Biochemist: The target is a bacterial enoyl-CoA hydratase-related protein.

Target sequence: KPLIAAVEGYALAGGFELVLACDLVVAADNAQFGVPEVKRGLAATAGGLVRLQRQLPYRIALELALTGDMFPARRAHGYGLINQLTEPGQALEAARELARRIVANGPLAVAASKRVVVESQDWPADEVWERQAALTDHVFESADARLLLQHCEDCAAVRFPPALVCRACGGARLA

Starting minibinder sequence: MDLEFKFYGVVVILGSDGEEEMSEAYSILKEAKSREEAKRKLMEVFGLTEDQAEALVIAWRSYMRELEEAQKQ

Predicted complex (target, then binder):
Amino acid sequence: KPLIAAVEGYALAGGFELVLACDLVVAADNAQFGVPEVKRGLAATAGGLVRLQRQLPYRIALELALTGDMFPARRAHGYGLINQLTEPGQALEAARELARRIVANGPLAVAASKRVVVESQDWPADEVWERQAALTDHVFESADARLLLQHCEDCAAVRFPPALVCRACGGARLA
Amino acid sequence: MDLEFKFYGVVVILGSDGEEEMSEAYSILKEAKSREEAKRKLMEVFGLTEDQAEALVIAWRSYMRELEEAQKQ
Repeated sequence: KPLIAAVEGYALAGGFELVLACDLVVAADNAQFGVPEVKRGLAATAGGLVRLQRQLPYRIALELALTGDMFPARRAHGYGLINQLTEPGQALEAARELARRIVANGPLAVAASKRVVVESQDWPADEVWERQAALTDHVFESADARLLLQHCEDCAAVRFPPALVCRACGGARLA
Repeated sequence: MDLEFKFYGVVVILGSDGEEEMSEAYSILKEAKSREEAKRKLMEVFGLTEDQAEALVIAWRSYMRELEEAQKQ
């Protein structure tokens, strides 16, 4: 399942750490983010500092962590932290529309795709293809995938993406 | 019906428009005997990562603490 943050106003400290744990972020264009703990002589401890470096350029992440300053939504969007900016008051409905676009796809494919994207960050380079296959192989046998795969009616070959002619036999009877 | 985890203006949407999914998430958070049980169930039922399940548990407990403090005033 996707986890989507919809932000109006302020997402600070624990709120920002929650945002950074989400898969996708939609924010009003007047929203503000930050980890202000350093201004009180503290450090963020709910995973925000670790996630921040993975999701922002290194020096931007350090600036935020070390200053505790506000980070405006437009700036965060420019660095790729936020998927979509909205007018104030529109973030929740825009996030719901984003969720509906994801749900319109095959749920097994969505779940496997998310797992590969998230988990591959920590995979050893020589295990990437084996670990990816372990997460994705069952999707190719699913009913959702069988509806999306192109089948040659002349030789029964399957293909993705769709083509105009069968690459296996040259036939044009493709469904 | 979205179920909201409001934390300083952050609303978290879980999955789809399904009312049953969000109601189940709240039931897990309310009824779990421990943080570890809540995390495991959120991961199992919704396919969340451990980090995400932990983030939701932390946010929920912070929210409940704020409600308890408000009731004492």

Structural biologist: Nothing here is measured; every structure and every effect on binding is a model's prediction.

Biochemist: Which direction does binding move with Phe46Gln in the binder?

Structural biologist: Nowhere; predicted binding stays about flat. Phe46, in the binder's second helix, rests against target Lys1 and shares a backbone hydrogen bond with it. Glutamine only grazes that lysine, so the contact seems dispensable here. The starting design remains the running best.

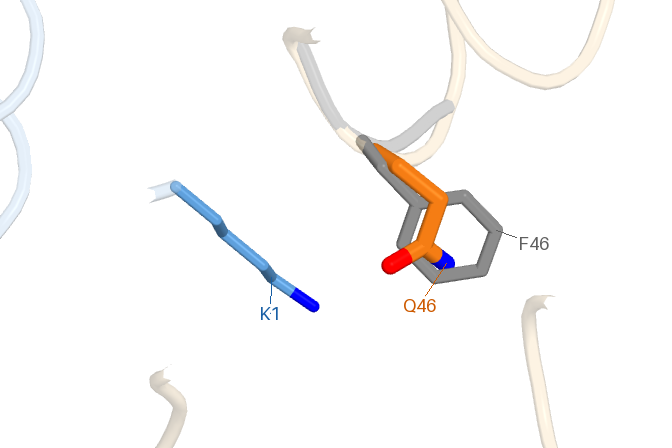
Phe46Gln beside target Lys1, with the old side chain gray, the new one orange and the target blue. Only one of the repeated predictions is pictured each time, with dashes for its possible hydrogen bonds; the description keeps to bonds found in a majority of the models.

Biochemist: I need a binder at least as good as the running best. Does Val12Ala with Leu14Phe, Gln52Asn and Ala55Ser clear that bar?

Structural biologist: No, it is predicted to fall short. Val12, in the binder's second strand, normally contacts target Leu3, Leu18 and Cys22, and binder Leu14 and Gln52 also meet that Leu3. The mutant has no reliable modelled placement. Alanine may underfill this hydrophobic patch, but no single mutation can be blamed.

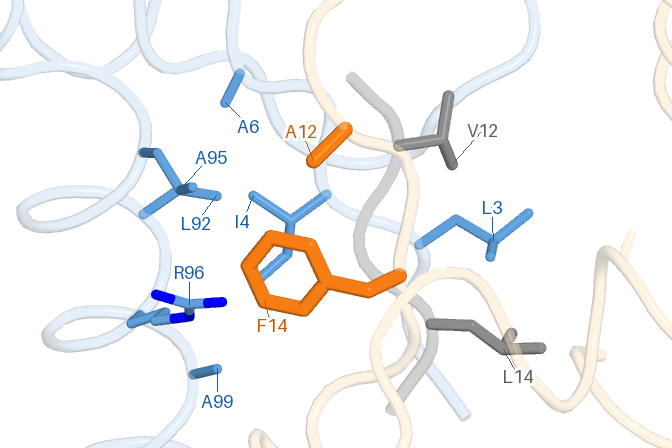
Leu14Phe and Val12Ala, with target residues including Leu3, Ile4 and Ala6.

Biochemist: Would Gln52Trp bind more weakly than the running best, or more strongly?

Structural biologist: Far more weakly, the model predicts. From the binder's third helix, Gln52 hydrogen-bonds to the target's Asp23, Lys114 and Ala21 backbone. With tryptophan, no dependable binding geometry emerges. Its bulky ring probably cannot replace an amide that both donates and accepts hydrogen bonds.

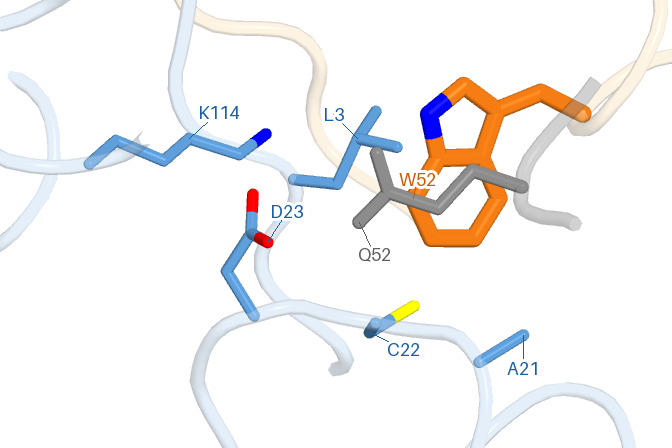
Gln52Trp with target Leu3, Ala21, Cys22, Asp23 and Lys114.

Biochemist: Would Leu14Ile help or hurt the interaction?

Structural biologist: It is predicted to help, and this becomes the running best. Both side chains contact target Leu3, and binder Phe46 loses its packing against target Lys1, so the contacts don't explain the gain. Perhaps beta-branched isoleucine steadies the second strand.

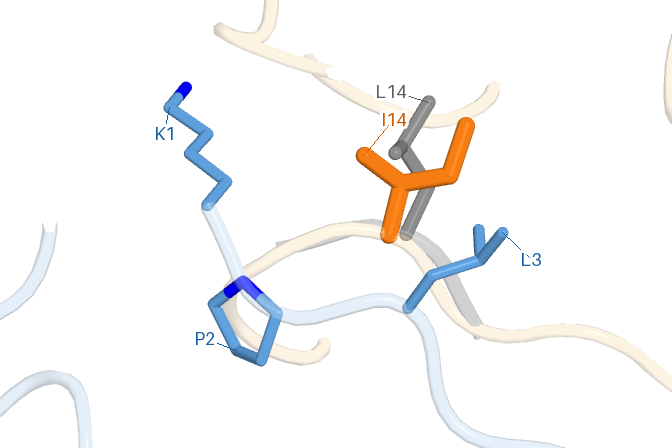
Leu14Ile with target Lys1, Pro2 and Leu3.

Biochemist: Is a design with Gly9Asn, Ile13Leu, Gly15Val and Gln52Asn worth synthesizing for tighter binding?

Structural biologist: Likely yes; predicted binding improves, and all four carry forward. In a binder loop, Asn9 keeps the backbone bond to target Glu8, adds packing against Glu8 and Tyr10, and hydrogen-bonds to the latter's backbone. In the strand, Val15 reaches target Pro2, Ile4, Ala99 and Ile102, while Leu13 trades target Leu92 and Arg96 for Ile4. Binder Asn52 preserves glutamine's hydrogen bonds. Giving the two glycines side chains plausibly fills empty space, though neither mutation is isolated.

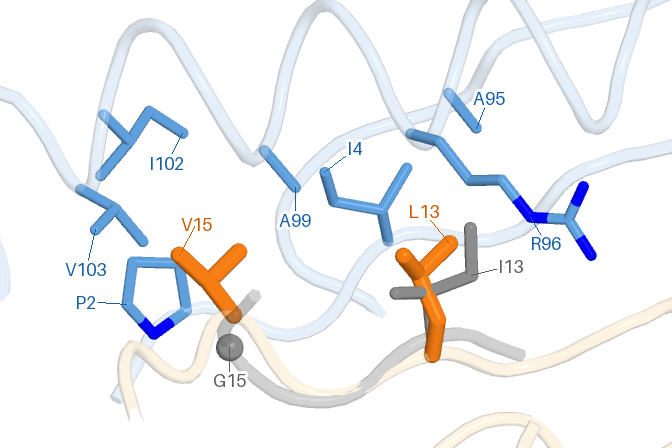
Ile13Leu and Gly15Val, with target residues including Pro2, Ile4, Ala95, Ala99 and Ile102.

Biochemist: Do Glu4Met, Asn9Glu, Phe46His and Asp51Phe together give better affinity than the running best has?

Structural biologist: No, much poorer predicted affinity. Two salt bridges vanish: binder Glu4 to target Arg96, and binder Asp51 to target Arg51. Glu9 no longer nestles against target Glu8 and Tyr10, and His46 scarcely reaches target Lys1. The lost charge pairs are plausible causes, but the four effects can't be separated.

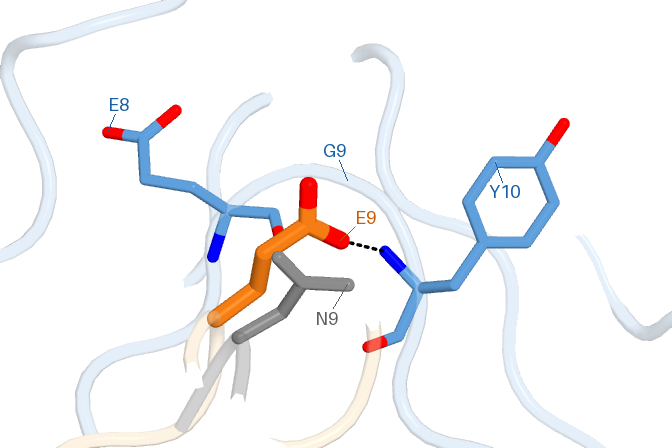
Asn9Glu with target Glu8, Gly9 and Tyr10.

Biochemist: Which way does binding move with Phe7Tyr and Val11Thr?

Structural biologist: Upward in the prediction, so both join the running best. Tyr7, in the binder's first strand, still lies against target Gly14, Gly15 and Leu18. Thr11 keeps the backbone bond to target Ala6 and the contact with target Leu92. Each mutation introduces a hydroxyl with little change in shape, but the unchanged contacts leave the gain unexplained.

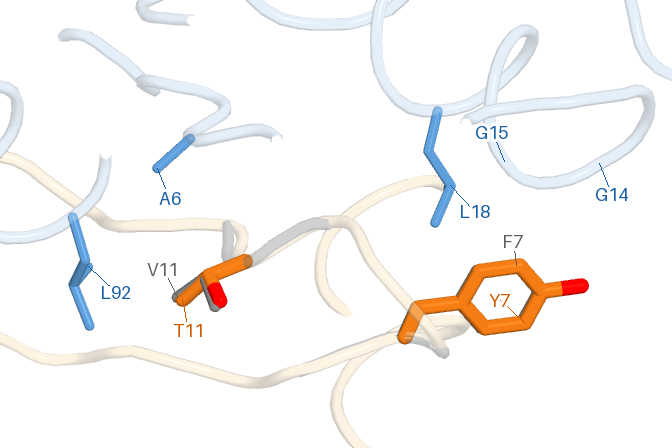
Val11Thr and Phe7Tyr with target Ala6, Gly14, Gly15, Leu18 and Leu92.

Biochemist: Does a design with Asp2Glu, Thr11Trp, Val12Ile and Glu21Gln at least match the running best?

Structural biologist: No, its computed binding falls short. Glu2 gains contact with target Arg96 and Ala99, Ile12 adds target Leu18, and Trp11 finds no new partner. In the binder's first helix, Gln21 turns a salt bridge to target Lys1 into a hydrogen bond. That lost charge, or crowding along the strand, may outweigh the added contacts.

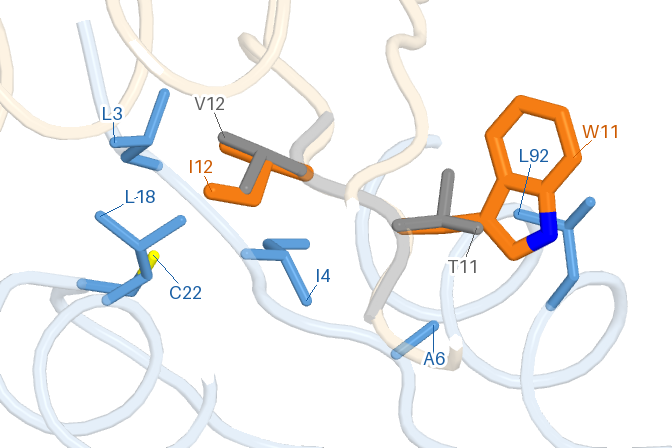
Thr11Trp and Val12Ile, with target residues including Leu3, Leu18, Cys22 and Leu92.

Biochemist: Would Asp51Glu with Ile58Trp make binding weaker or stronger?

Structural biologist: Weaker, by the model's estimate. Both sit in the binder's third helix. Glu51 keeps the salt bridge to target Arg51 but loses target Ala21. Trp58 shifts from target Leu18 to Gly14, which binder Tyr7 stops touching. Either larger side chain could be disturbing the fit.

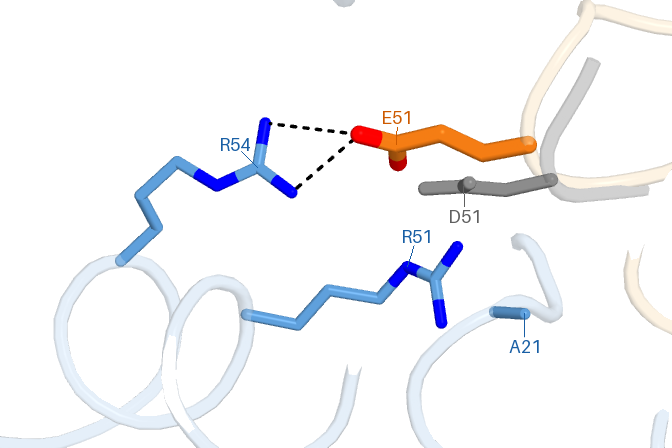
Asp51Glu with target Ala21, Arg51 and Arg54.

Biochemist: Does Glu4Asp help or hurt?

Structural biologist: It hurts predicted binding. This first-strand residue forms a salt bridge with target Arg96 either way, and the binder even gains hydrophobic contacts elsewhere, so the contacts offer no clear reason. Shorter aspartate may reach the arginine with poorer geometry.

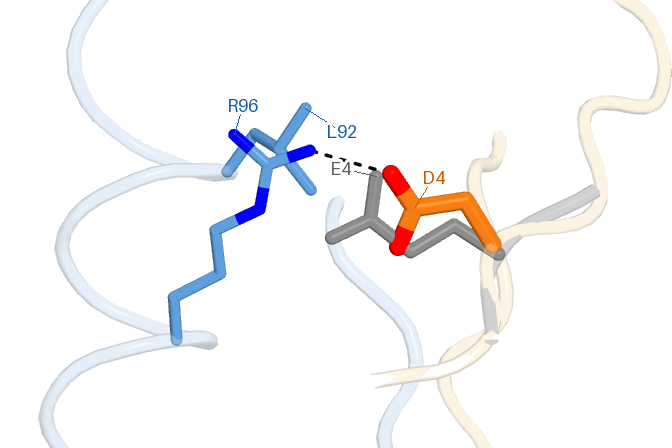
Glu4Asp with target Leu92 and Arg96.

Biochemist: If I want tighter binding, is Lys72Leu worth making?

Structural biologist: Probably not; modelled binding looks unchanged. At the far end of the binder's third helix, neither residue holds a contact with the target. Lysine stays.

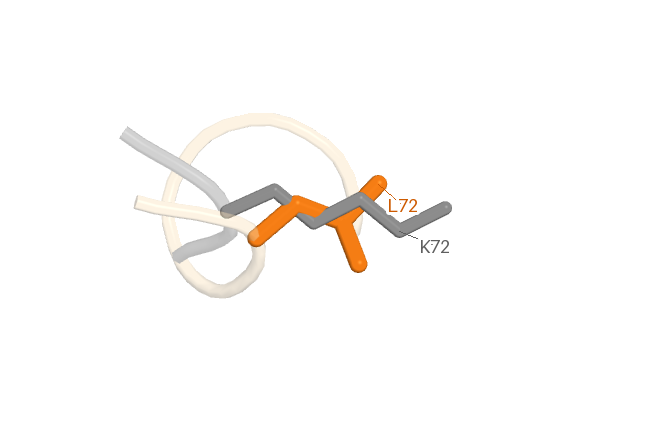
Lys72Leu, with no target residue close enough to draw.

Biochemist: Does Met22Glu improve affinity over the running best?

Structural biologist: No, predicted affinity is about equal. Neither side chain engages the target steadily from this first-helix position, so the new charge apparently finds no partner there. Methionine stays.

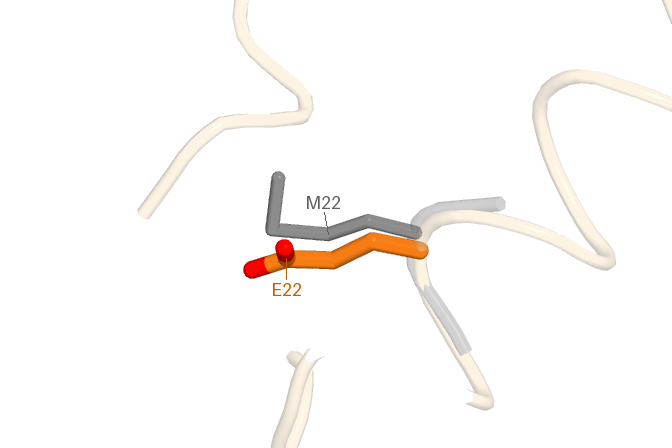
Met22Glu, with no target residue nearby.

Biochemist: In which direction does Ser16Leu take binding?

Structural biologist: Upward, according to the model, making this the running best. At the end of the binder's second strand, serine only brushes target Val103, whereas leucine settles against target Lys1. Lysine's long hydrocarbon stem can suit a nonpolar neighbor, which may more than offset binder Asp17 losing contact with target Val103.

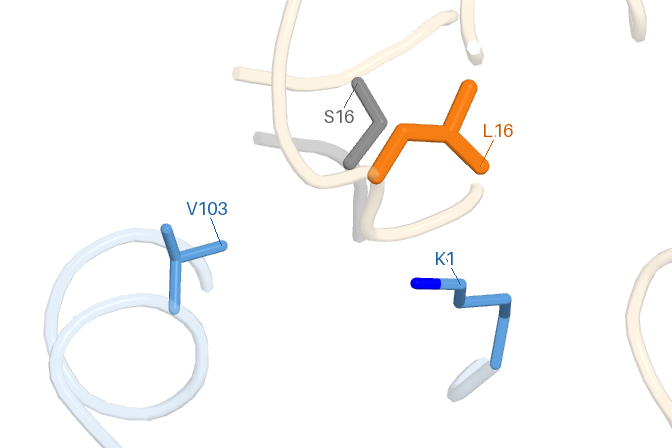
Ser16Leu with target Lys1 and Val103.

Biochemist: Does Val12Met clear the bar set by the running best?

Structural biologist: No, its predicted binding is weaker. Methionine keeps target Leu3 and Cys22 and adds Leu18, but binder Ile14 loses target Leu3, and binder Asp17 loses its salt bridge to target Lys1. The longer side chain may nudge the rest of the strand out of place.

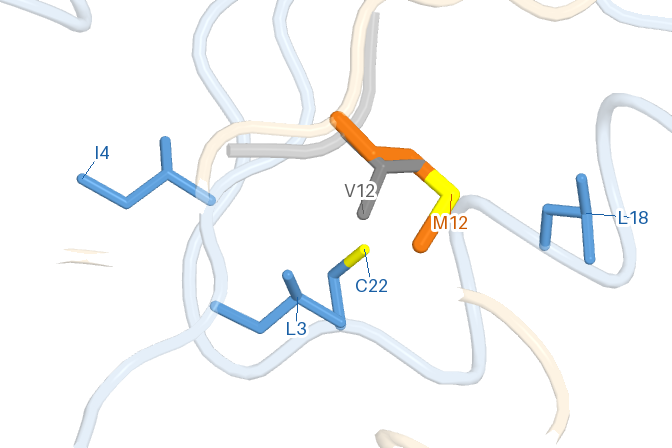
Val12Met with target Leu3, Ile4, Leu18 and Cys22.

Biochemist: Would Met1Ser with Glu31Asn bind more weakly or more strongly?

Structural biologist: Probably neither; the prediction is roughly equal. Neither binder position has a lasting target contact before or after. Binder Asp17 swaps its salt bridge to target Lys1 for contact with target Val103, and the running best stands.

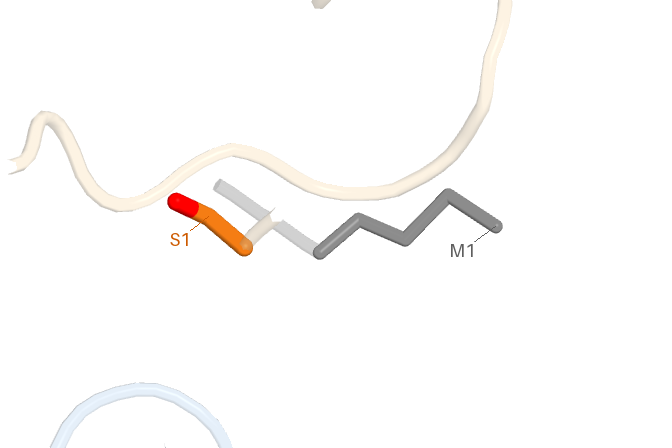
Met1Ser, with no target residue within drawing range.

Biochemist: Would Tyr7Phe, Thr11Val, Val15Gly and Asn52Gln together help or hurt?

Structural biologist: They are predicted to hurt a great deal. All four restore starting residues. Binder positions 11 and 52 keep their contacts, and Phe7 loses target Gly15. The binder's own Gly15 gives up both the backbone bond to target Pro2 and valine's hydrophobic contacts. That looks like the main loss, although the mutations come as a group.

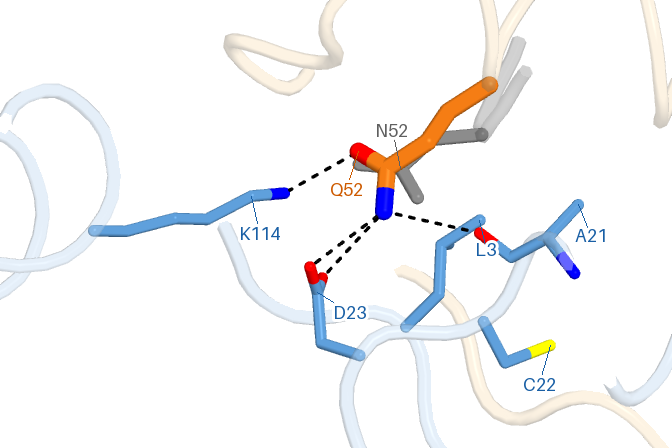
Asn52Gln with target Leu3, Ala21, Cys22, Asp23 and Lys114.

Biochemist: Is a design with Tyr7Trp, Val10Leu, Val12Phe and Asp51Ile worth synthesizing for tighter binding?

Structural biologist: No, it is expected to bind far worse. Trp7 keeps tyrosine's partners and Leu10 adds target Val7, but binder Phe12 and Ile14 both lose target Leu3. Ile51 cannot form the salt bridge to target Arg51. Excess bulk and the missing charge may both contribute.

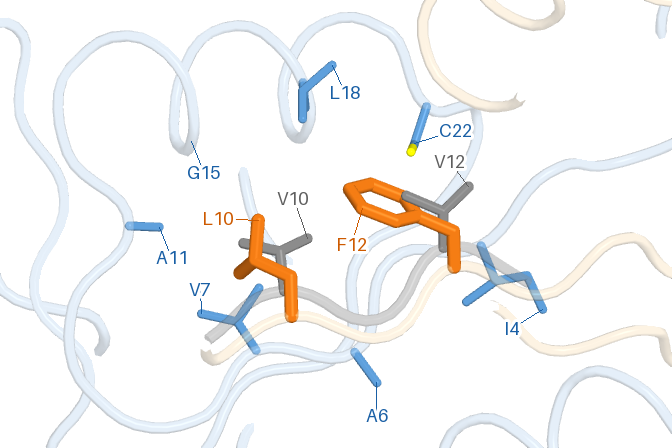
Val10Leu and Val12Phe, with target residues including Val7, Gly15, Leu18 and Cys22.

Biochemist: Which design is best overall?

Structural biologist: The one carrying Phe7Tyr, Gly9Asn, Val11Thr, Ile13Leu, Leu14Ile, Gly15Val, Ser16Leu and Gln52Asn. It is predicted to bind far better than the start, with a confidently modelled interface.

Its sequence is: MDLEFKYYNVTVLIVLDGEEEMSEAYSILKEAKSREEAKRKLMEVFGLTEDNAEALVIAWRSYMRELEEAQKQ

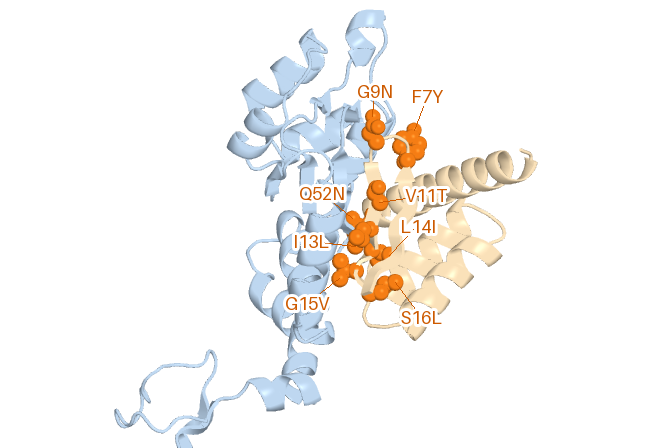
The final complex, with the target pale blue, the binder pale orange and side chains that differ from the start as orange spheres.

Biochemist: What does this target want from a binder?

Structural biologist: The predictions favor a strand whose residues 11, 13 and 15 pair with the backbone of target Ala6, Ile4 and Pro2. Along it, they favor moderately sized aliphatic side chains: Val10, Val12, Leu13, Ile14, Val15 and Leu16. Single mutations support the choices at 12, 14 and 16. Support for the others, and for binder Tyr7, Asn9 and Thr11, comes only from combinations.

Around that strand, they favor glutamate at binder position 4 for target Arg96, aspartate at 51 for target Arg51, and an amide at 52 for target Ala21, Asp23 and Lys114. Binder Asp17 and Glu21 pair with the charge of target Lys1.

They argue against shortening binder Glu4, putting tryptophan at 52 or lengthening Val12 to methionine. Every design that replaces binder Val12 or Asp51 fares worse, though mostly alongside other mutations. Extra contacts alone are a poor guide: the favored side chains appear to fill open space while preserving strand pairing and charge partners.